Engineer: How does a binder grip a helical surface where nonpolar side chains and exposed backbone lie among charged groups? That is the problem this site on a tetratricopeptide repeat-containing protein poses for a nanobody.

The target sequence is: MCKLGKAWELNREGMQACNNGDFRKAEDNLKAAIGMSQCKSKKIHRATLHNNLAVVLQMSGKVDEAVHAYDLAIGFLNPDHKGQAALIERFESKRDALKQKLAA

The starting nanobody is: QVQLQESGGGLVQAGGSLRLSCAASGSTGRIYAMDWDRQAPGKQRELVATIFWDGFAFYADSVKGRFTISRDNAKNTVYLQMNSLKPEDTAVYYCNALTLRNRRNAEDYWGQGTQVTVSS

The two are predicted to dock like this:
């Protein structure tokens, strides 16, 4: 059985750091949470971590990296699953708005 | 699609060093991150180290300062330099690669594992 607790703690700390404007700490914590996750089969958990990393990257101005992280978040989800399709739509909306900003 | 081949495991005395390699081949595309995990008999698999495409590395607390993960992007290969080895480092070490297949499917690929045995 894999443990999600430590990865989720790092995620929470990373998002708190992002809210405080410490984007270096936020990014490092989110990447650590992603790497720490021994639950590689937990696709929705992984999608959430990559979406949060994408938000941090977007807030820190790393727009190309943010788009890539949104693509990974979407890529873990199954579009044929109704609940996951809703998450896909939400993540796609964020990614596409960011891509539109790049093209402007 | 992606094949991972670990190498470099073996038997070493405590205090010794080993260097593991994991080479990725096949339709690799962009490899987002590569991990080393390990599993000792009767224990859960645990993360050892992760390296991301941009070179950011994360280490489990139990190996910090002794192990170094690195990558050669041109060869799609990741290395784990293991120094100051201890008997508790004895495990099968597994390589993992996270890719984005066809820009739509995030997939993990695993190697077969390589045994590291540290004798006291």
């Amino acid at each position: 059985m894999c443990k999600l607790g430590k990865a989720w703690e790092l995620n929470r700390e990373g998002m708190q750091a992002c809210n405080n404007g410490d984007f270096r700490k936020a990014e490092d914590n989110l990447k650590a949470a992603i790497g720490m996750s021994q639950c590689k089969s937990k696709k929705i958990h992984r999608a959430t971590l990559h979406n949060n990393l994408a938000v941090v990257l977007q807030m820190s101005g790393k727009v190309d990296e943010a788009v890539h992280a949104y693509d990974l978040a979407i890529g873990f989800l199954n579009p044929d699953h109704k609940g996951q399709a809703a998450l896909i739509e939400r993540f796609e909306s964020k990614r596409d708005a960011l891509k539109q900003k790049l093209a402007a | 699609q992606v094949q991972l081949q670990e190498s470099g495991g073996g038997l070493v005395q405590a205090g010794g060093s080993l260097r593991l390699s994991c080479a990725a081949s096949g339709s690799t595309g962009r490899i987002y991150a590569m991990d080393w995990d390990r599993q000792a008999p009767g224990k859960q698999r645990e993360l050892v180290a992760t390296i991301f495409w941009d070179g950011f590395a994360f280490y489990a607390d139990s190996v910090k300062g002794r192990f170094t993960i690195s990558r050669d992007n041109a060869k799609n290969t990741v290395y784990l330099q293991m120094n100051s080895l201890k008997p508790e480092d004895t495990a099968v070490y597994y390589c993992n690669a996270l890719t984005l297949r066809n820009r739509r499917n995030a997939e993990d690929y695993w190697g077969q594992g390589t045994q590291v045995t540290v004798s006291s």

Analyst: It has to cover the nonpolar patches while leaving the charges with partners or water. None of these binders has been made or assayed, so every structure and binding effect is a prediction.

Engineer: Take D to Q at position 54, in CDR2. The aspartate forms a salt bridge with target K31 but lies near the like charges of target E27 and E65.

Analyst: The replacement is predicted to be severely damaging, and the mutant has no reliable bound arrangement. Glutamine removes both an attraction and a possible repulsion, so the contacts alone do not explain such a large loss.

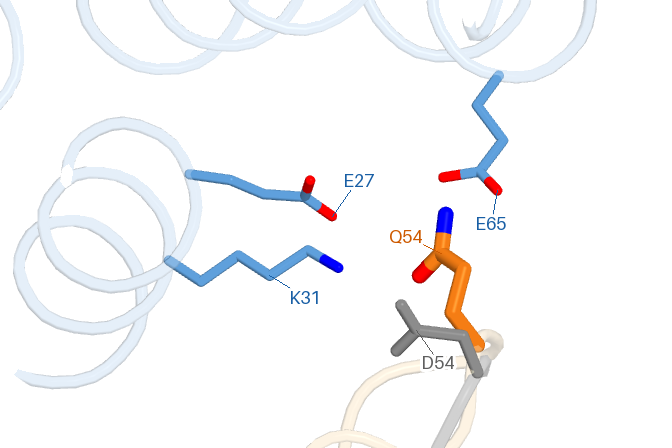
D to Q at position 54, overlaid on the earlier pose, with the old side chain gray, the new one orange and target E27, K31 and E65 blue. Each close-up shows one of several predicted models, with close polar atoms joined by dashes; the description keeps to bonds found in a majority of the models.

Engineer: What about Y to L at position 32, in CDR1, where the ring rests against target H68 and L72?

Analyst: That mutant is a far poorer predicted binder, and its placement is uncertain. Leucine probably cannot reproduce the broad, flat face that tyrosine offers those residues.

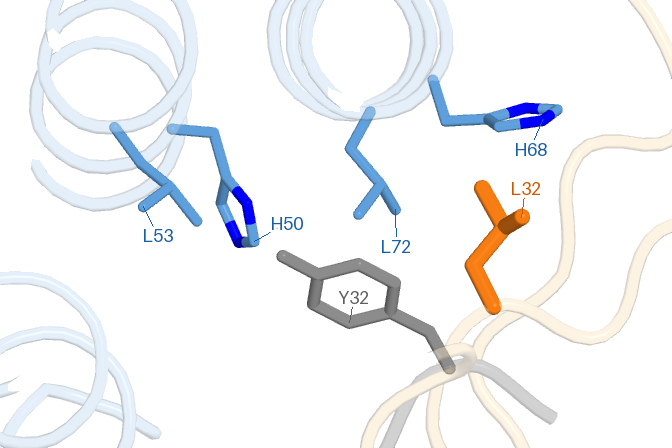
Y to L at position 32, with target H50, L53, H68 and L72.

Engineer: In CDR2, F52 lies against target K31 and I34. What does F to S at position 52 do?

Analyst: It is predicted to destabilize the complex greatly, leaving no dependable pose. A small polar side chain likely leaves the isoleucine and the lysine's hydrocarbon stem uncovered.

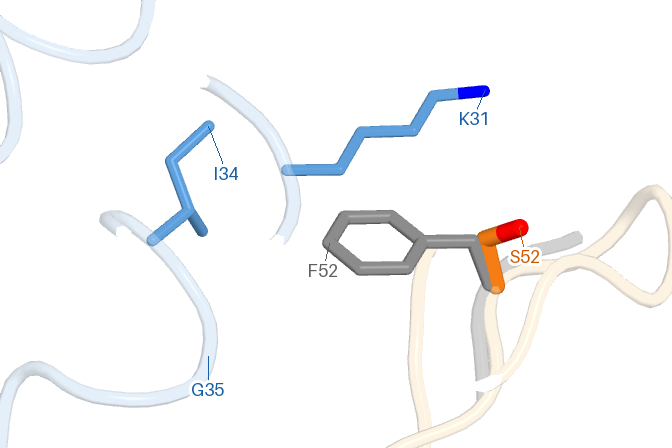
F to S at position 52, overlaid on the earlier pose, with target K31, I34 and G35.

Engineer: And A to L at position 33? This CDR1 alanine has no consistent contact with the target.

Analyst: The predicted effect is positive, making this the best design so far. Leucine just grazes target I34. It may fill spare room or steady its own loop, though so light a contact hardly explains the gain.

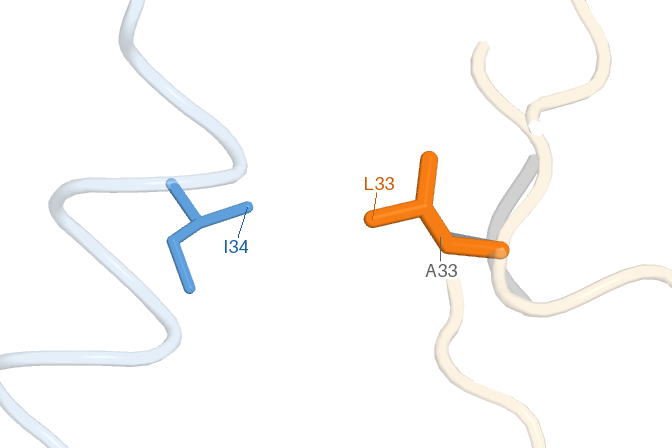
A to L at position 33, with target I34.

Engineer: With binder L33 carried forward, how does F to P at position 52 fare, where the ring meets target K31 and I34?

Analyst: It is predicted to be very harmful, with no trustworthy binding geometry. Proline lacks the aromatic surface and may also distort CDR2.

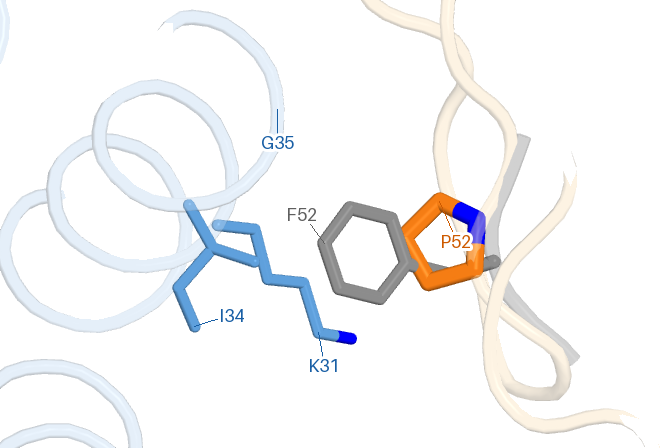
F to P at position 52, overlaid on the earlier pose, with target K31, I34 and G35.

Engineer: In CDR3, N105 only brushes target G75. What follows from N to K at position 105?

Analyst: The replacement is predicted to be harmless, but brings no gain and is not kept. Lysine makes the same glancing contact, and its charge apparently finds no partner.

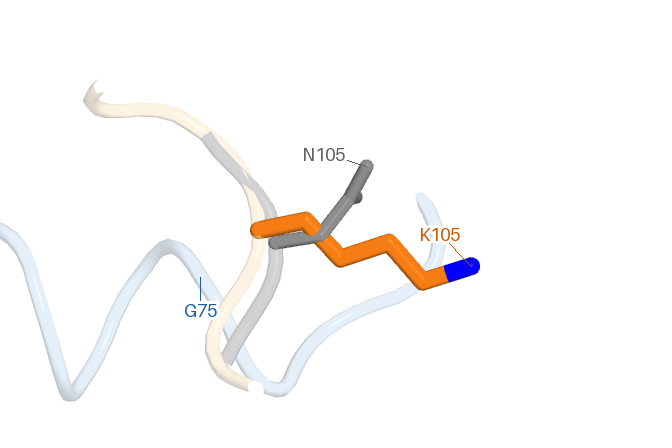
N to K at position 105, with target G75.

Engineer: Consider F to Y at position 52, again at the contact with target K31 and I34.

Analyst: The predicted effect is strongly negative, and the nanobody cannot be placed with confidence. Tyrosine adds only a hydroxyl, which suggests a snug site with no room or hydrogen-bond partner for it.

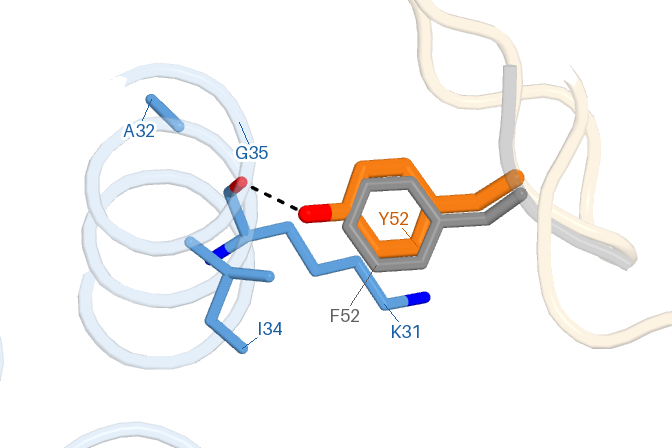
F to Y at position 52, with target K31, A32, I34 and G35.

Engineer: And F to A at position 52, replacing that same ring against target K31 and I34?

Analyst: This is a much poorer predicted binder, also without a credible pose. Nonpolar character alone seems insufficient, and phenylalanine's size and shape probably matter too.

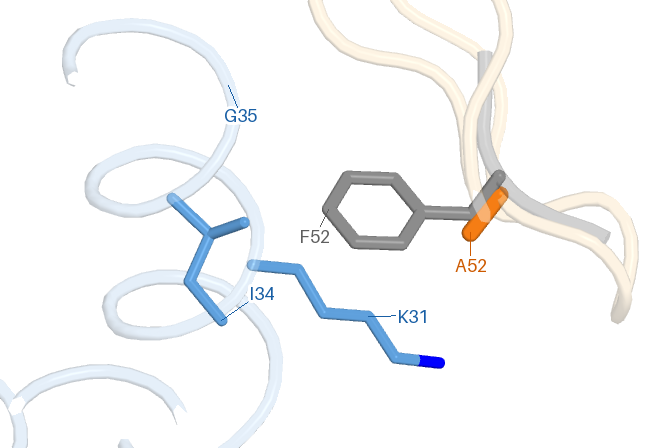
F to A at position 52, overlaid on the earlier pose, with target K31, I34 and G35.

Engineer: What about N to Y at position 105, where asparagine skims target G75?

Analyst: It is predicted to be advantageous and joins the best design so far. Tyrosine itself still only skims the glycine, but binder R104 gains hydrogen bonds to the backbone of target I74 and L77, while binder W53 loses contact with target E65. The benefit may be indirect, through a repositioned CDR3.

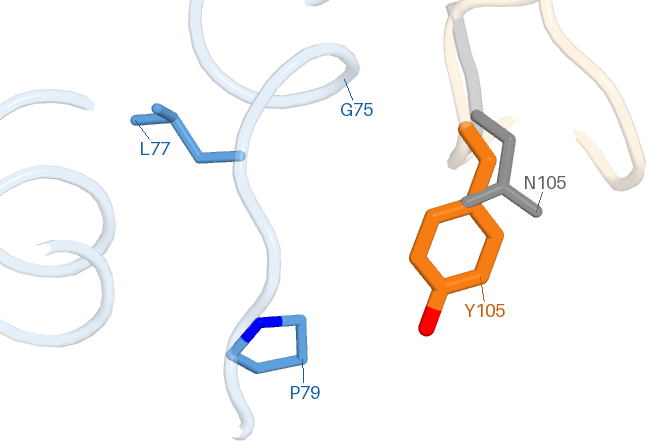
N to Y at position 105, with target G75, L77 and P79.

Engineer: In CDR1, D35 forms a salt bridge with target K40. What happens with D to W at position 35?

Analyst: The replacement is predicted to stabilize the complex and is carried forward. Tryptophan lies against target Q38. Binder L47 shifts from target Q38 to M36, binder T50 hydrogen-bonds to the backbone of target G35, and the backbones of binder R45 and target M1 form a hydrogen bond. The added packing and these adjustments plausibly outweigh the lost charge pair.

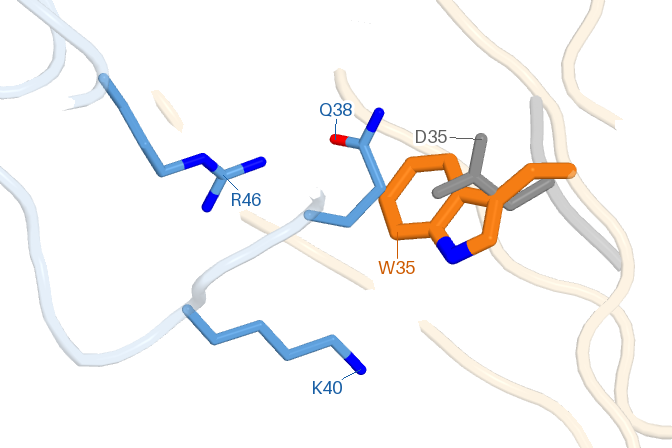
D to W at position 35, with target Q38, K40 and R46.

Engineer: How about F to W at position 56, a CDR2 ring resting on target D28 and K31?

Analyst: It is predicted to be tolerated, with no clear change, so phenylalanine stays. Tryptophan keeps both contacts, reaches target A32 and hydrogen-bonds to target D28. That bond may merely replace one with water.

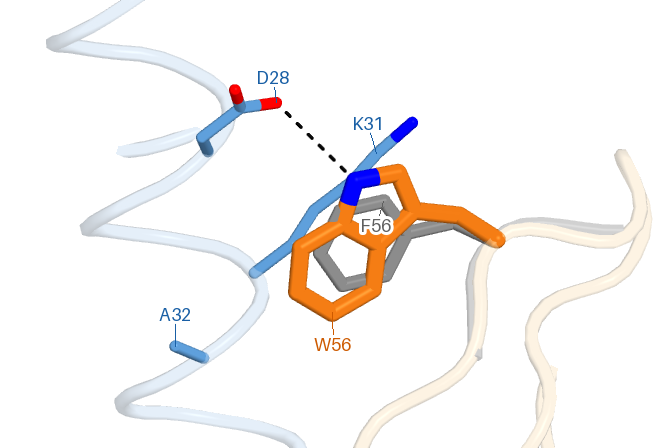
F to W at position 56, with target D28, K31 and A32.

Engineer: In CDR2, T50 sits against target G35 and hydrogen-bonds to its backbone. What does T to L at position 50 do?

Analyst: It gives a poorer predicted binder. Leucine touches target G35 and Q38 but has no hydroxyl for that bond. Binder L47 moves from target M36 to M1, and hydrogen bonds vanish from binder R45 to target M1 and from binder N96 to target K40. The new packing apparently cannot repay those losses.

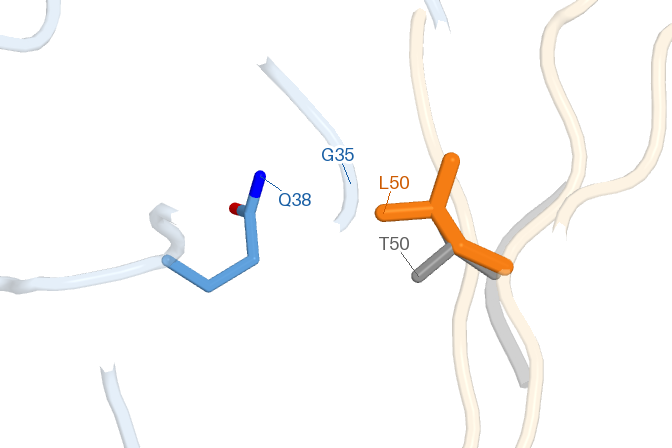
T to L at position 50, with target G35 and Q38.

Engineer: And F to Y at position 56, where phenylalanine covers target D28 and K31?

Analyst: The predicted effect is about neutral, and the best design so far stands. Tyrosine retains both contacts and adds a hydrogen bond to the backbone of target D28. The aromatic face seems to do the useful work here.

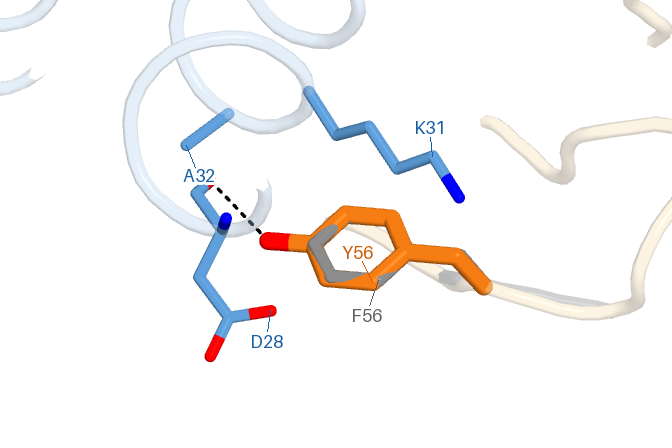
F to Y at position 56, with target D28, K31 and A32.

Engineer: What of D to S at position 54, the aspartate paired with target K31 and close to target E27 and E65?

Analyst: It is predicted to be harmless, without a gain, and is not adopted. Serine makes only faint contact with target K31, so the lost attraction and relieved repulsion may cancel. The salt bridge looks dispensable in this design, and why glutamine does so poorly in the starting one remains unclear.

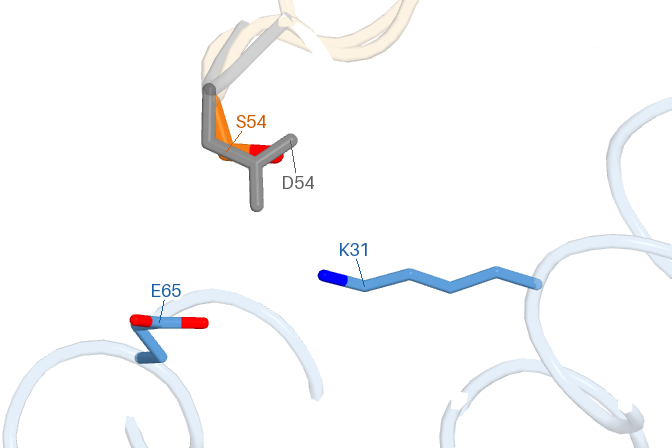
D to S at position 54, with target K31 and E65.

Engineer: In CDR3, A106 nestles against target G75 and F76, with a backbone-to-backbone hydrogen bond to the glycine. How does A to V at position 106 fare?

Analyst: That replacement is predicted to be harmful. Valine touches target L72, G75 and F76, but the hydrogen bond is gone. Binder L98 also loses target L72, while binder Y32 gains target H50. The branched side chain probably holds the backbones apart.

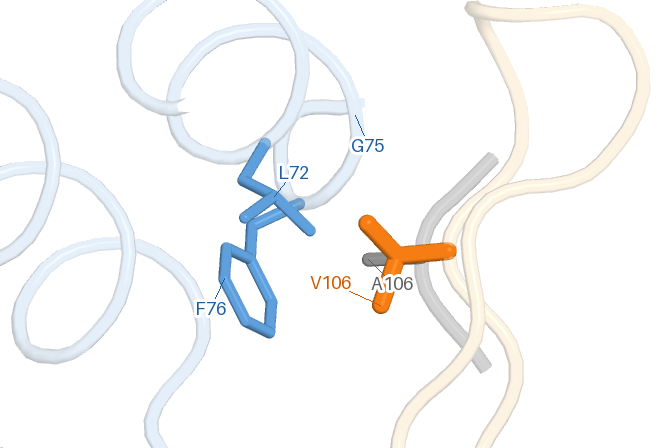
A to V at position 106, with target L72, G75 and F76.

Engineer: Take L to K at position 98, a CDR3 leucine lying against target L72 and F76.

Analyst: The predicted effect is large and negative, and no convincing pose emerges. Lysine likely pays heavily for bringing a charge onto this nonpolar patch.

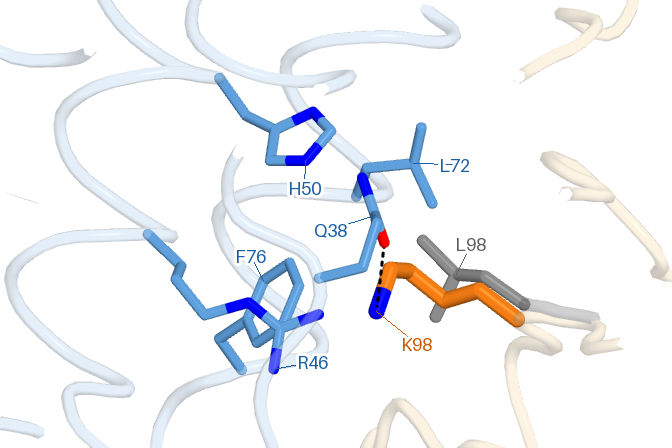
L to K at position 98, with target Q38, R46, H50, L72 and F76.

Engineer: What about T to P at position 50, where threonine touches target G35 and bonds to its backbone?

Analyst: It is predicted to destabilize the complex. Proline keeps the contact without the hydrogen bond. Binder Y32 gains target H50, but binder R30 no longer rests on target H68, binder L98 leaves target L72, and binder N96 loses its bond to target K40. As with leucine, the missing hydroxyl is a likely cause, and proline may also strain the backbone.

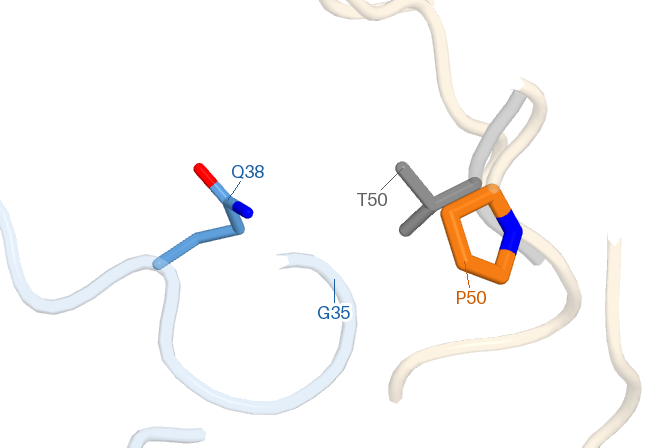
T to P at position 50, with target G35 and Q38.

Engineer: Which design is best overall?

Analyst: The one combining A to L at position 33, D to W at position 35 and N to Y at position 105. It is a far better predicted binder than the start, with a confidently modelled interface.

Its sequence is: QVQLQESGGGLVQAGGSLRLSCAASGSTGRIYLMWWDRQAPGKQRELVATIFWDGFAFYADSVKGRFTISRDNAKNTVYLQMNSLKPEDTAVYYCNALTLRNRRYAEDYWGQGTQVTVSS

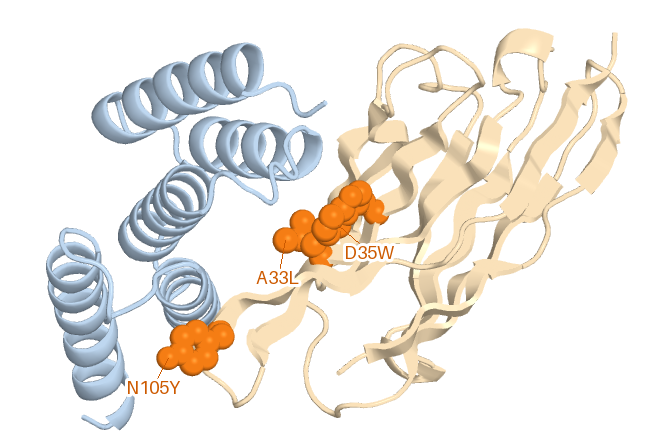
The whole final complex, with the target pale blue, the binder pale orange and the side chains that differ from the start as orange spheres.

Engineer: So what does this target want from a binder?

Analyst: The predictions favor well-fitted packing from three binder residues: F52 against target K31 and I34, Y32 against target H68 and L72, and L98 against target L72 and F76. They also favor small binder residues that can hydrogen-bond to the target's glycines: T50 through its hydroxyl to target G35, and A106 through its backbone to target G75. Leucine at binder position 33, tryptophan at 35 and tyrosine at 105 are predicted to be helpful, perhaps partly by adjusting their neighbors.

Binder position 56 accepts phenylalanine, tyrosine or tryptophan, and 54 accepts aspartate or serine. The predictions argue against glutamine at 54, leucine at 32, lysine at 98, valine at 106, leucine or proline at 50, and every replacement tried at 52, even one that adds only a hydroxyl.